Fitting a nanobody to bacterial DNA polymerase subunit beta

The site poses a mixed chemical problem: a greasy helical face lies beside a strand bearing an acid and a loop rich in polar and basic residues. A binder has to cover the first while finding partners for the rest. The target is bacterial DNA polymerase subunit beta, possibly just one domain of it. All structures here are computed, and every effect reflects a model's assessment of the interface rather than a measurement.

Target sequence: MRAYIWDIPIPQQRVRDFCQRWKIAELSLFGSVLREDFGPDSDVDVLVTFSNDAQWSLYEWVEMIAELREIFGRDVDLLSRQSLRNPFRRHEILKTRETLYAA

Starting nanobody: QVQLVESGGGLVQAGGSLRLSCAASGYDVDDADNGWFRQAPGKEREGVAAMEWDGPSPLYADSVKGRFTISRDKGKNTVYLQMDSLKPEDTATYYCAALADPGGGGLKLQWGQGTQVTVSS

Predicted starting complex, target first:
Amino acid sequence: MRAYIWDIPIPQQRVRDFCQRWKIAELSLFGSVLREDFGPDSDVDVLVTFSNDAQWSLYEWVEMIAELREIFGRDVDLLSRQSLRNPFRRHEILKTRETLYAA
Amino acid sequence: QVQLVESGGGLVQAGGSLRLSCAASGYDVDDADNGWFRQAPGKEREGVAAMEWDGPSPLYADSVKGRFTISRDKGKNTVYLQMDSLKPEDTATYYCAALADPGGGGLKLQWGQGTQVTVSS
């Protein structure tokens, strides 16, 4: 499991607590954060799979993203696996992701 | 690509009205959750109004209920915030936001750049 984003340690307990509070079954990183071209101004791309009973709307998404920003020390782009319907983008993200939490 | 552009802000006297517009491109406003947030200097950003794509009724912050109305116009692909009976406490930068899934690329939160509303005594 990845221990650092750039030079910032990943707070594993905070990630687990976040996922449990928001009914997240899996949380993964994807995109530039997993590559050497990730820089100090880069956003962290986060993919989540929600449990079937999670029903979150705009206000909750804003809150989730704000919490993730505090956890990772960076701006966060949050994406839901359940909403990935484009087969080419879905395949690429799922092939290249690195999982930080699985329930 | 999704873009949200707010307009309609300005200076208004207490008791007055403004209508904010959020022109959307890259998605259909009827297929997204849309909302308005605001942030005053030195305060955290707060939700003002929201309209879910499949929801029956808009949601409002308690501080604006009865005074503000969110709506959308599919033909113009625009989300509105009608603000009546404005108070100095409503002074803030107002941002529109959308939770949208253009092209099936995944549900993602998008923000506009904001429009200033100033309510004078």

Numbering runs sequentially along each chain, with no antibody scheme. At the outset, the binder's F37, A50, A97, L99, L107, L109 and W111 cover the target's helical L58, Y59, W61, V62 and I65. The CDR3 backbone hydrogen-bonds to target S83, R85, N86 and R89, and binder K108 pairs with target D77. Each round is compared with the parent sequence, the best design up to that point. Swaps always refer to the binder.

1. G106D with L107F probably impairs binding severely, going by the prediction. In the parent's CDR3, G106 grazes target L79, S83 and L84, while L107 lies against target W61 and hydrogen-bonds through its backbone to S83. The variant cannot be placed reliably. A charge beside leucines or an oversized ring could each be responsible.

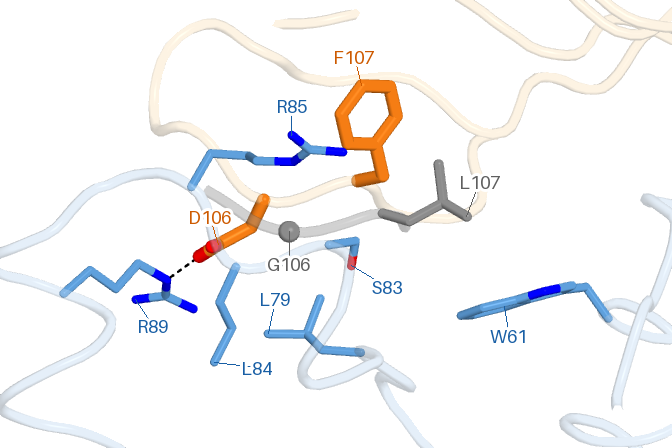
G106D and L107F near target W61, L79, S83 and L84, with old side chains gray, new ones orange and target residues blue. The close-ups each come from a single predicted structure, whose polar contacts are dashed; the text goes by what most predictions agree on, which may be fewer bonds.

2. With D101P and L109P, the binder is predicted to hold the target far less firmly. D101 only brushes target S83, but L109 covers target V62 and I65. No dependable pose emerges. Prolines could distort CDR3, and the one at 109 also removes a leucine well suited to that greasy helix.

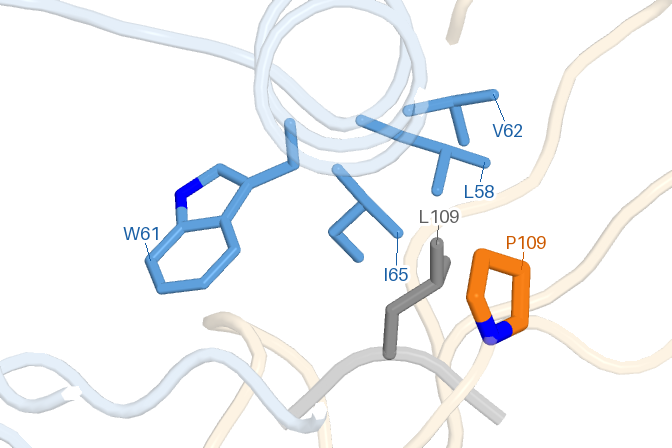
L109P beside target L58, W61, V62 and I65.

3. When it comes to D101N and G106V, predicted binding gets much worse. Both original residues touch the target only lightly, around S83, yet the model no longer settles on a complex. Those contacts explain little; perhaps CDR3 needs glycine's flexibility or the aspartate's charge to hold its shape.

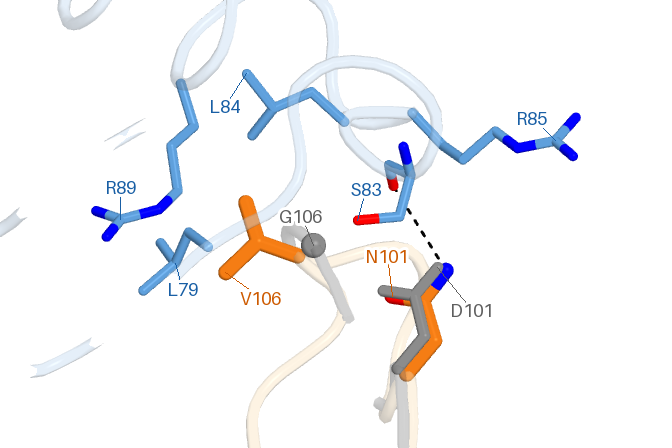
G106V and D101N near target L79, S83, L84 and R85.

4. Once L107V and K108V are made, the modelled interaction is badly undermined, and the pose is uncertain. Valine has less reach than leucine toward target W61 and cannot replace lysine's salt bridge to target D77. Either loss might account for the result.

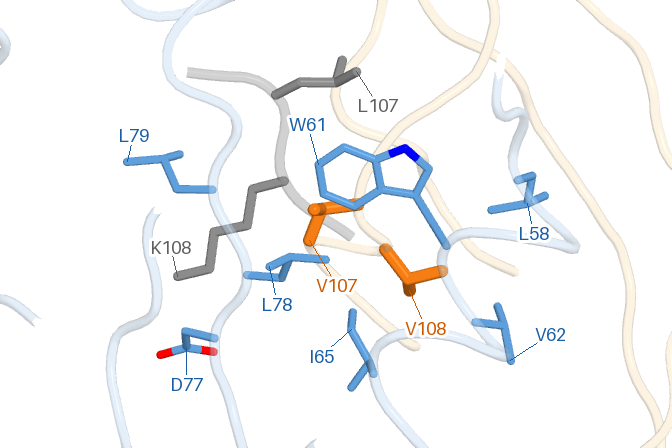
L107V and K108V, laid onto the parent's pose, near target W61 and D77.

5. G104P with L107I is expected to impair binding heavily, again leaving no trustworthy pose. G104 makes backbone-to-backbone hydrogen bonds with target R85 and N86, an arrangement that proline, rigid and lacking an amide hydrogen, may not support. Isoleucine's earlier branching could also fit poorly against target W61.

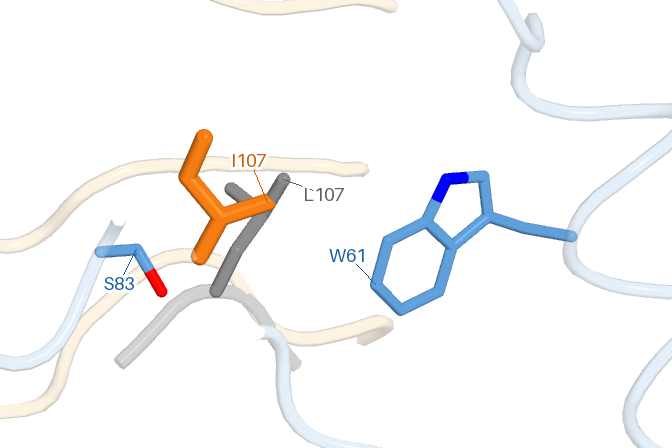
L107I beside target W61 and S83.

6. With E52I and G105W, the binder is predicted to hold the target more firmly. In CDR2, I52 keeps glutamate's contact with target S57, without the charge. W105 retains the backbone hydrogen bond to target R89 and adds packing against N86 and R89, plausibly because a broad ring suits amide and guanidinium groups. Binder D33 now touches target L58 and hydrogen-bonds to its backbone, and binder L99 reaches target S57, though binder A49 loses its backbone bond to target Y59. The credit cannot be divided, and both swaps enter the parent sequence.

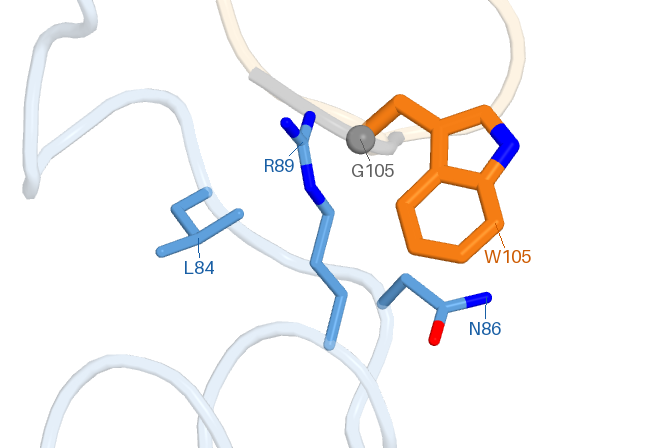
G105W beside target L84, N86 and R89.

7. For I52K and D101Y, computed binding gets far worse. K52 leaves target S57 and only skims W56, while Y101 gains packing against target S83 and R85. The new contacts of binder D33 and L99 vanish, and the A49 bond returns. This suggests the binder has slipped back along the helix, at a cost the tyrosine does not repay.

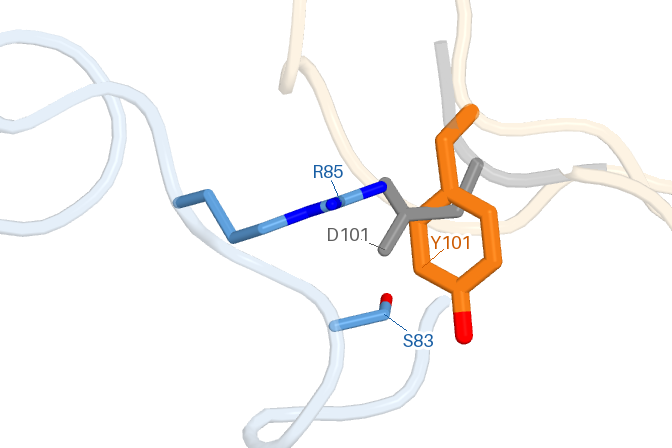
D101Y beside target S83 and R85.

8. Once W105L and L107P are made, the predicted interaction is greatly weakened. L105 still touches target R89 but loses N86 and the hydrogen bond. P107 rests on target S83, giving up both its bond there and target W61. Binder residues 48, 49 and 59 gain backbone bonds to target Y59 as D33 lets go of target L58 and L99 of target S57, so the damage seems to spread beyond CDR3.

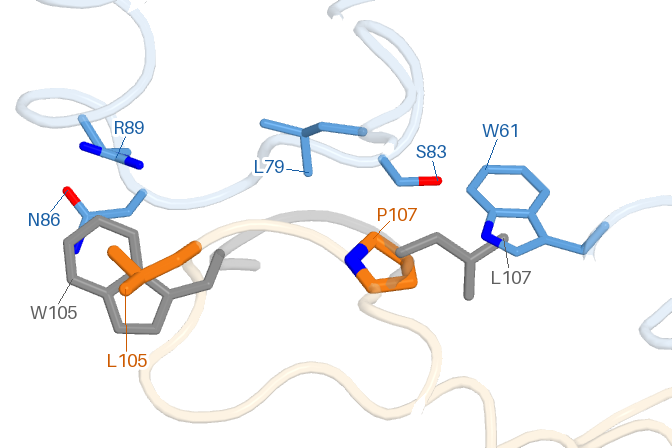
W105L and L107P near target W61, S83, N86 and R89.

9. G103L with W105S probably impairs binding, according to the model. L103 stays at the fringe of target N86, as glycine did. S105 keeps the backbone bond to target R89 but loses the packing against N86 and R89. That points to a useful role for the tryptophan ring, although a cost from L103 cannot be excluded.

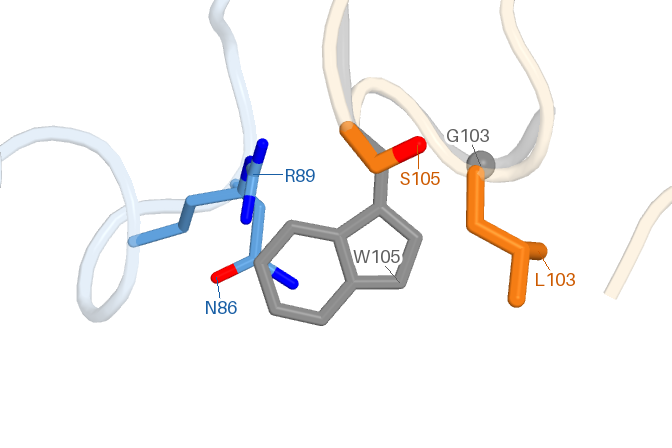
W105S and G103L near target N86 and R89.

10. With D101E and G106S, the modelled binder holds the target less firmly. E101 reaches target R85 for a salt bridge, and S106 settles against target L84. However, binder G104 loses its backbone bonds to target R85 and N86, and W105 trades its bond to R89 for one to R85. The added contacts appear to be worth less than the original backbone pairing.

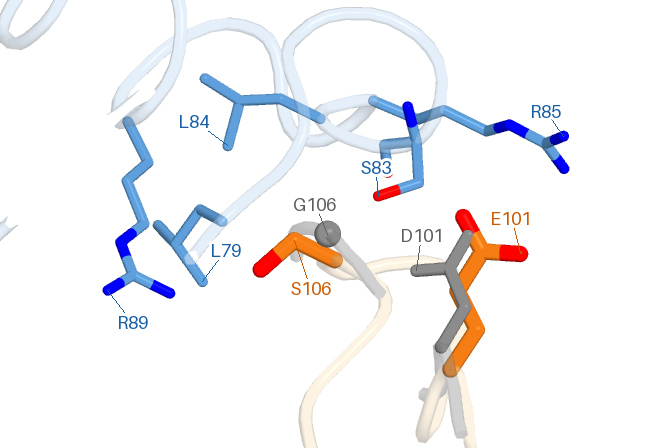
G106S and D101E near target S83, L84, R85 and R89.

11. When it comes to D54R and K108R, predicted binding gets better. Position 54 in CDR2 has no lasting target contact before or after. R108 keeps the salt bridge to target D77, though not lysine's packing against it. Guanidinium may engage the carboxylate better, or the added positive charge at 54 may help indirectly; the contacts do not decide. Both swaps are carried forward.

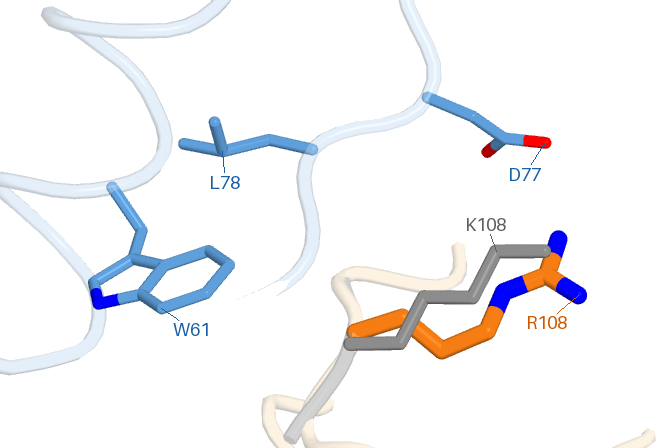
K108R near target W61, D77 and L78.

12. Once P56G and L107P are made, the computed interaction is severely undermined. Binder position 56 stays clear of the target. P107 again loses target W61 and the hydrogen bond to S83, which it merely touches. Binder D33 and I52 release target L58 and S57, while binder L59 moves onto target Y59, suggesting another shift in the pose.

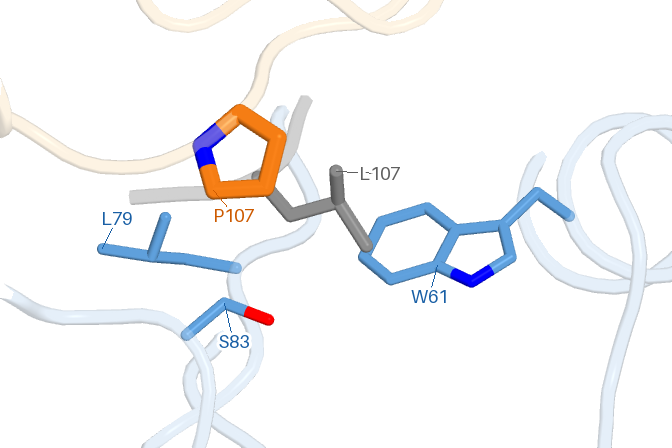
L107P near target W61, L79 and S83.

13. W53P with L107P is likewise expected to impair binding greatly. Neither residue at binder position 53 engages the target steadily. P107 shows the same losses at target W61 and S83, and binder D33 and I52 again disengage. The recurring proline is the likelier cause, though W53P could also reshape CDR2.

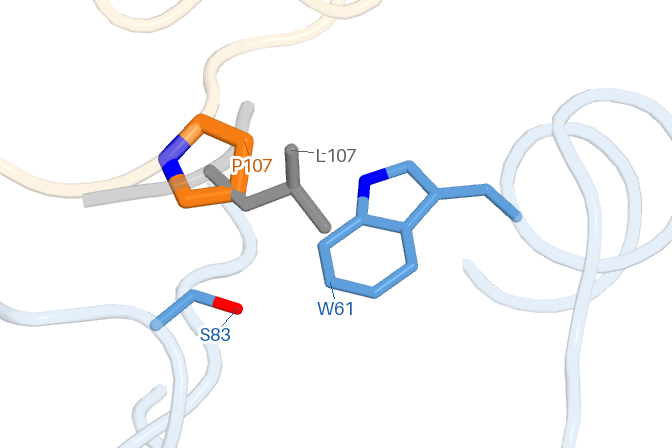
L107P beside target W61 and S83.

14. With D28T and L107P, the predicted hold is again far weaker. Position 28 in CDR1 stays away from the interface. This time P107 keeps contact with target W61 and nothing shifts elsewhere, but the hydrogen bond to target S83 is still missing. That loss is common to every P107 variant, implicating the backbone as well as the side chain.

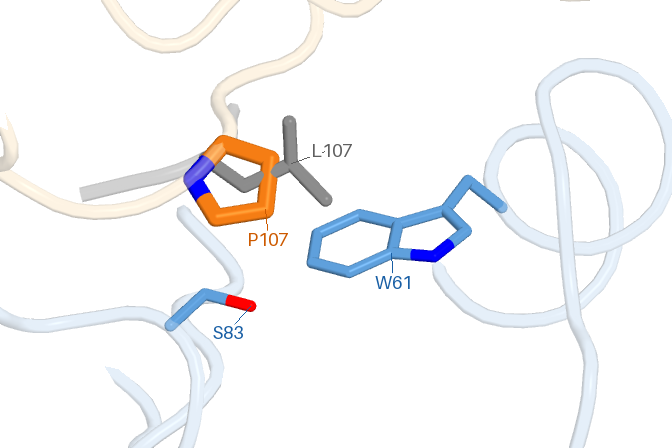
L107P with target W61 and S83.

15. For A50M and D101T, modelled binding gets much worse. M50 in CDR2 adds target L58 to alanine's contact with Y59, T101 hydrogen-bonds to the backbone of target S83, and binder A97 meets target L58. These gains do not explain the decline. Crowding at 50 or a loss of loop support from D101 is possible.

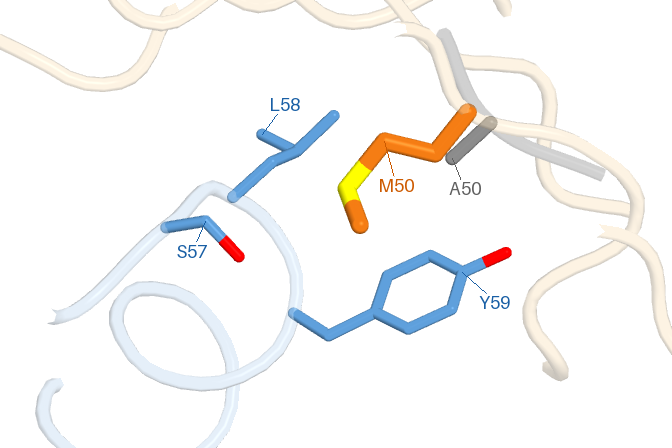
A50M beside target S57, L58 and Y59.

16. Once D33F and R108K are made, the predicted interaction is sharply weakened. F33 in CDR1 cannot make aspartate's hydrogen bond to the backbone of target L58 and scarcely touches that residue. K108 drifts from target D77, binder I52 and L99 lose target S57, and L107 leaves target W61. Since lysine made the salt bridge in earlier parents, D33F is the stronger suspect.

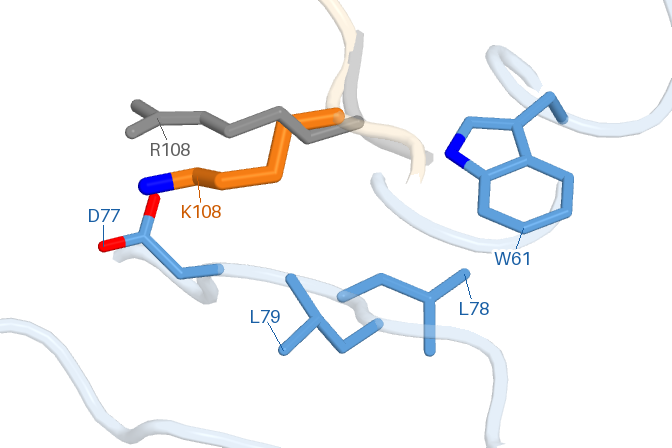
R108K near target W61, D77, L78 and L79.

The best design is the parent from round 11, carrying E52I, D54R, G105W and K108R. Its interface is modelled with confidence, and its predicted binding is far better than at the start.

Final nanobody: QVQLVESGGGLVQAGGSLRLSCAASGYDVDDADNGWFRQAPGKEREGVAAMIWRGPSPLYADSVKGRFTISRDKGKNTVYLQMDSLKPEDTATYYCAALADPGGWGLRLQWGQGTQVTVSS

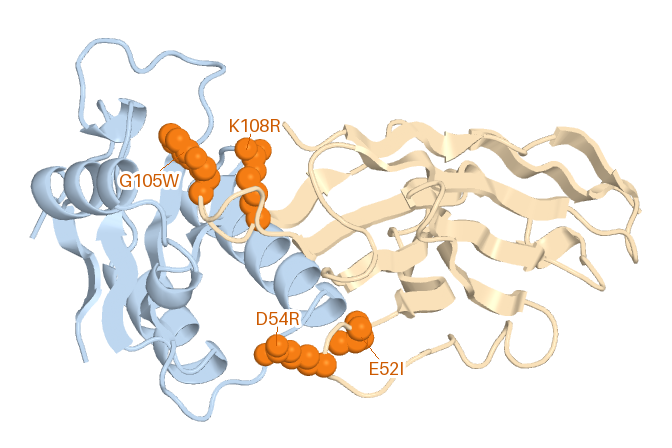
The final complex, with the target pale blue, the binder pale orange and side chains that differ from the start as orange spheres.

The predictions favor hydrophobic cover for the target's helical face, supplied by binder F37, A50, L99, L107, L109 and W111, with leucine at 107 against target W61. At one edge, they favor binder D33 bonding to the backbone of target L58 and a nonpolar I52 against target S57. At the other, they favor a CDR3 that keeps its backbone bonds through G104, W105 and L107, lays a broad ring against target N86 and R89, and offers a positive side chain at 108 to target D77. R54 accompanies the arginine there but has no clear role.

They disfavor proline in this stretch of CDR3, especially at 107, and bulk at 33 or 50. Every variant that replaces D101 or G106 also fares worse, despite how little either touches the target. Because the swaps come in pairs, these preferences remain inferences, but extra contacts are not enough in these models, particularly when existing backbone hydrogen bonds are lost.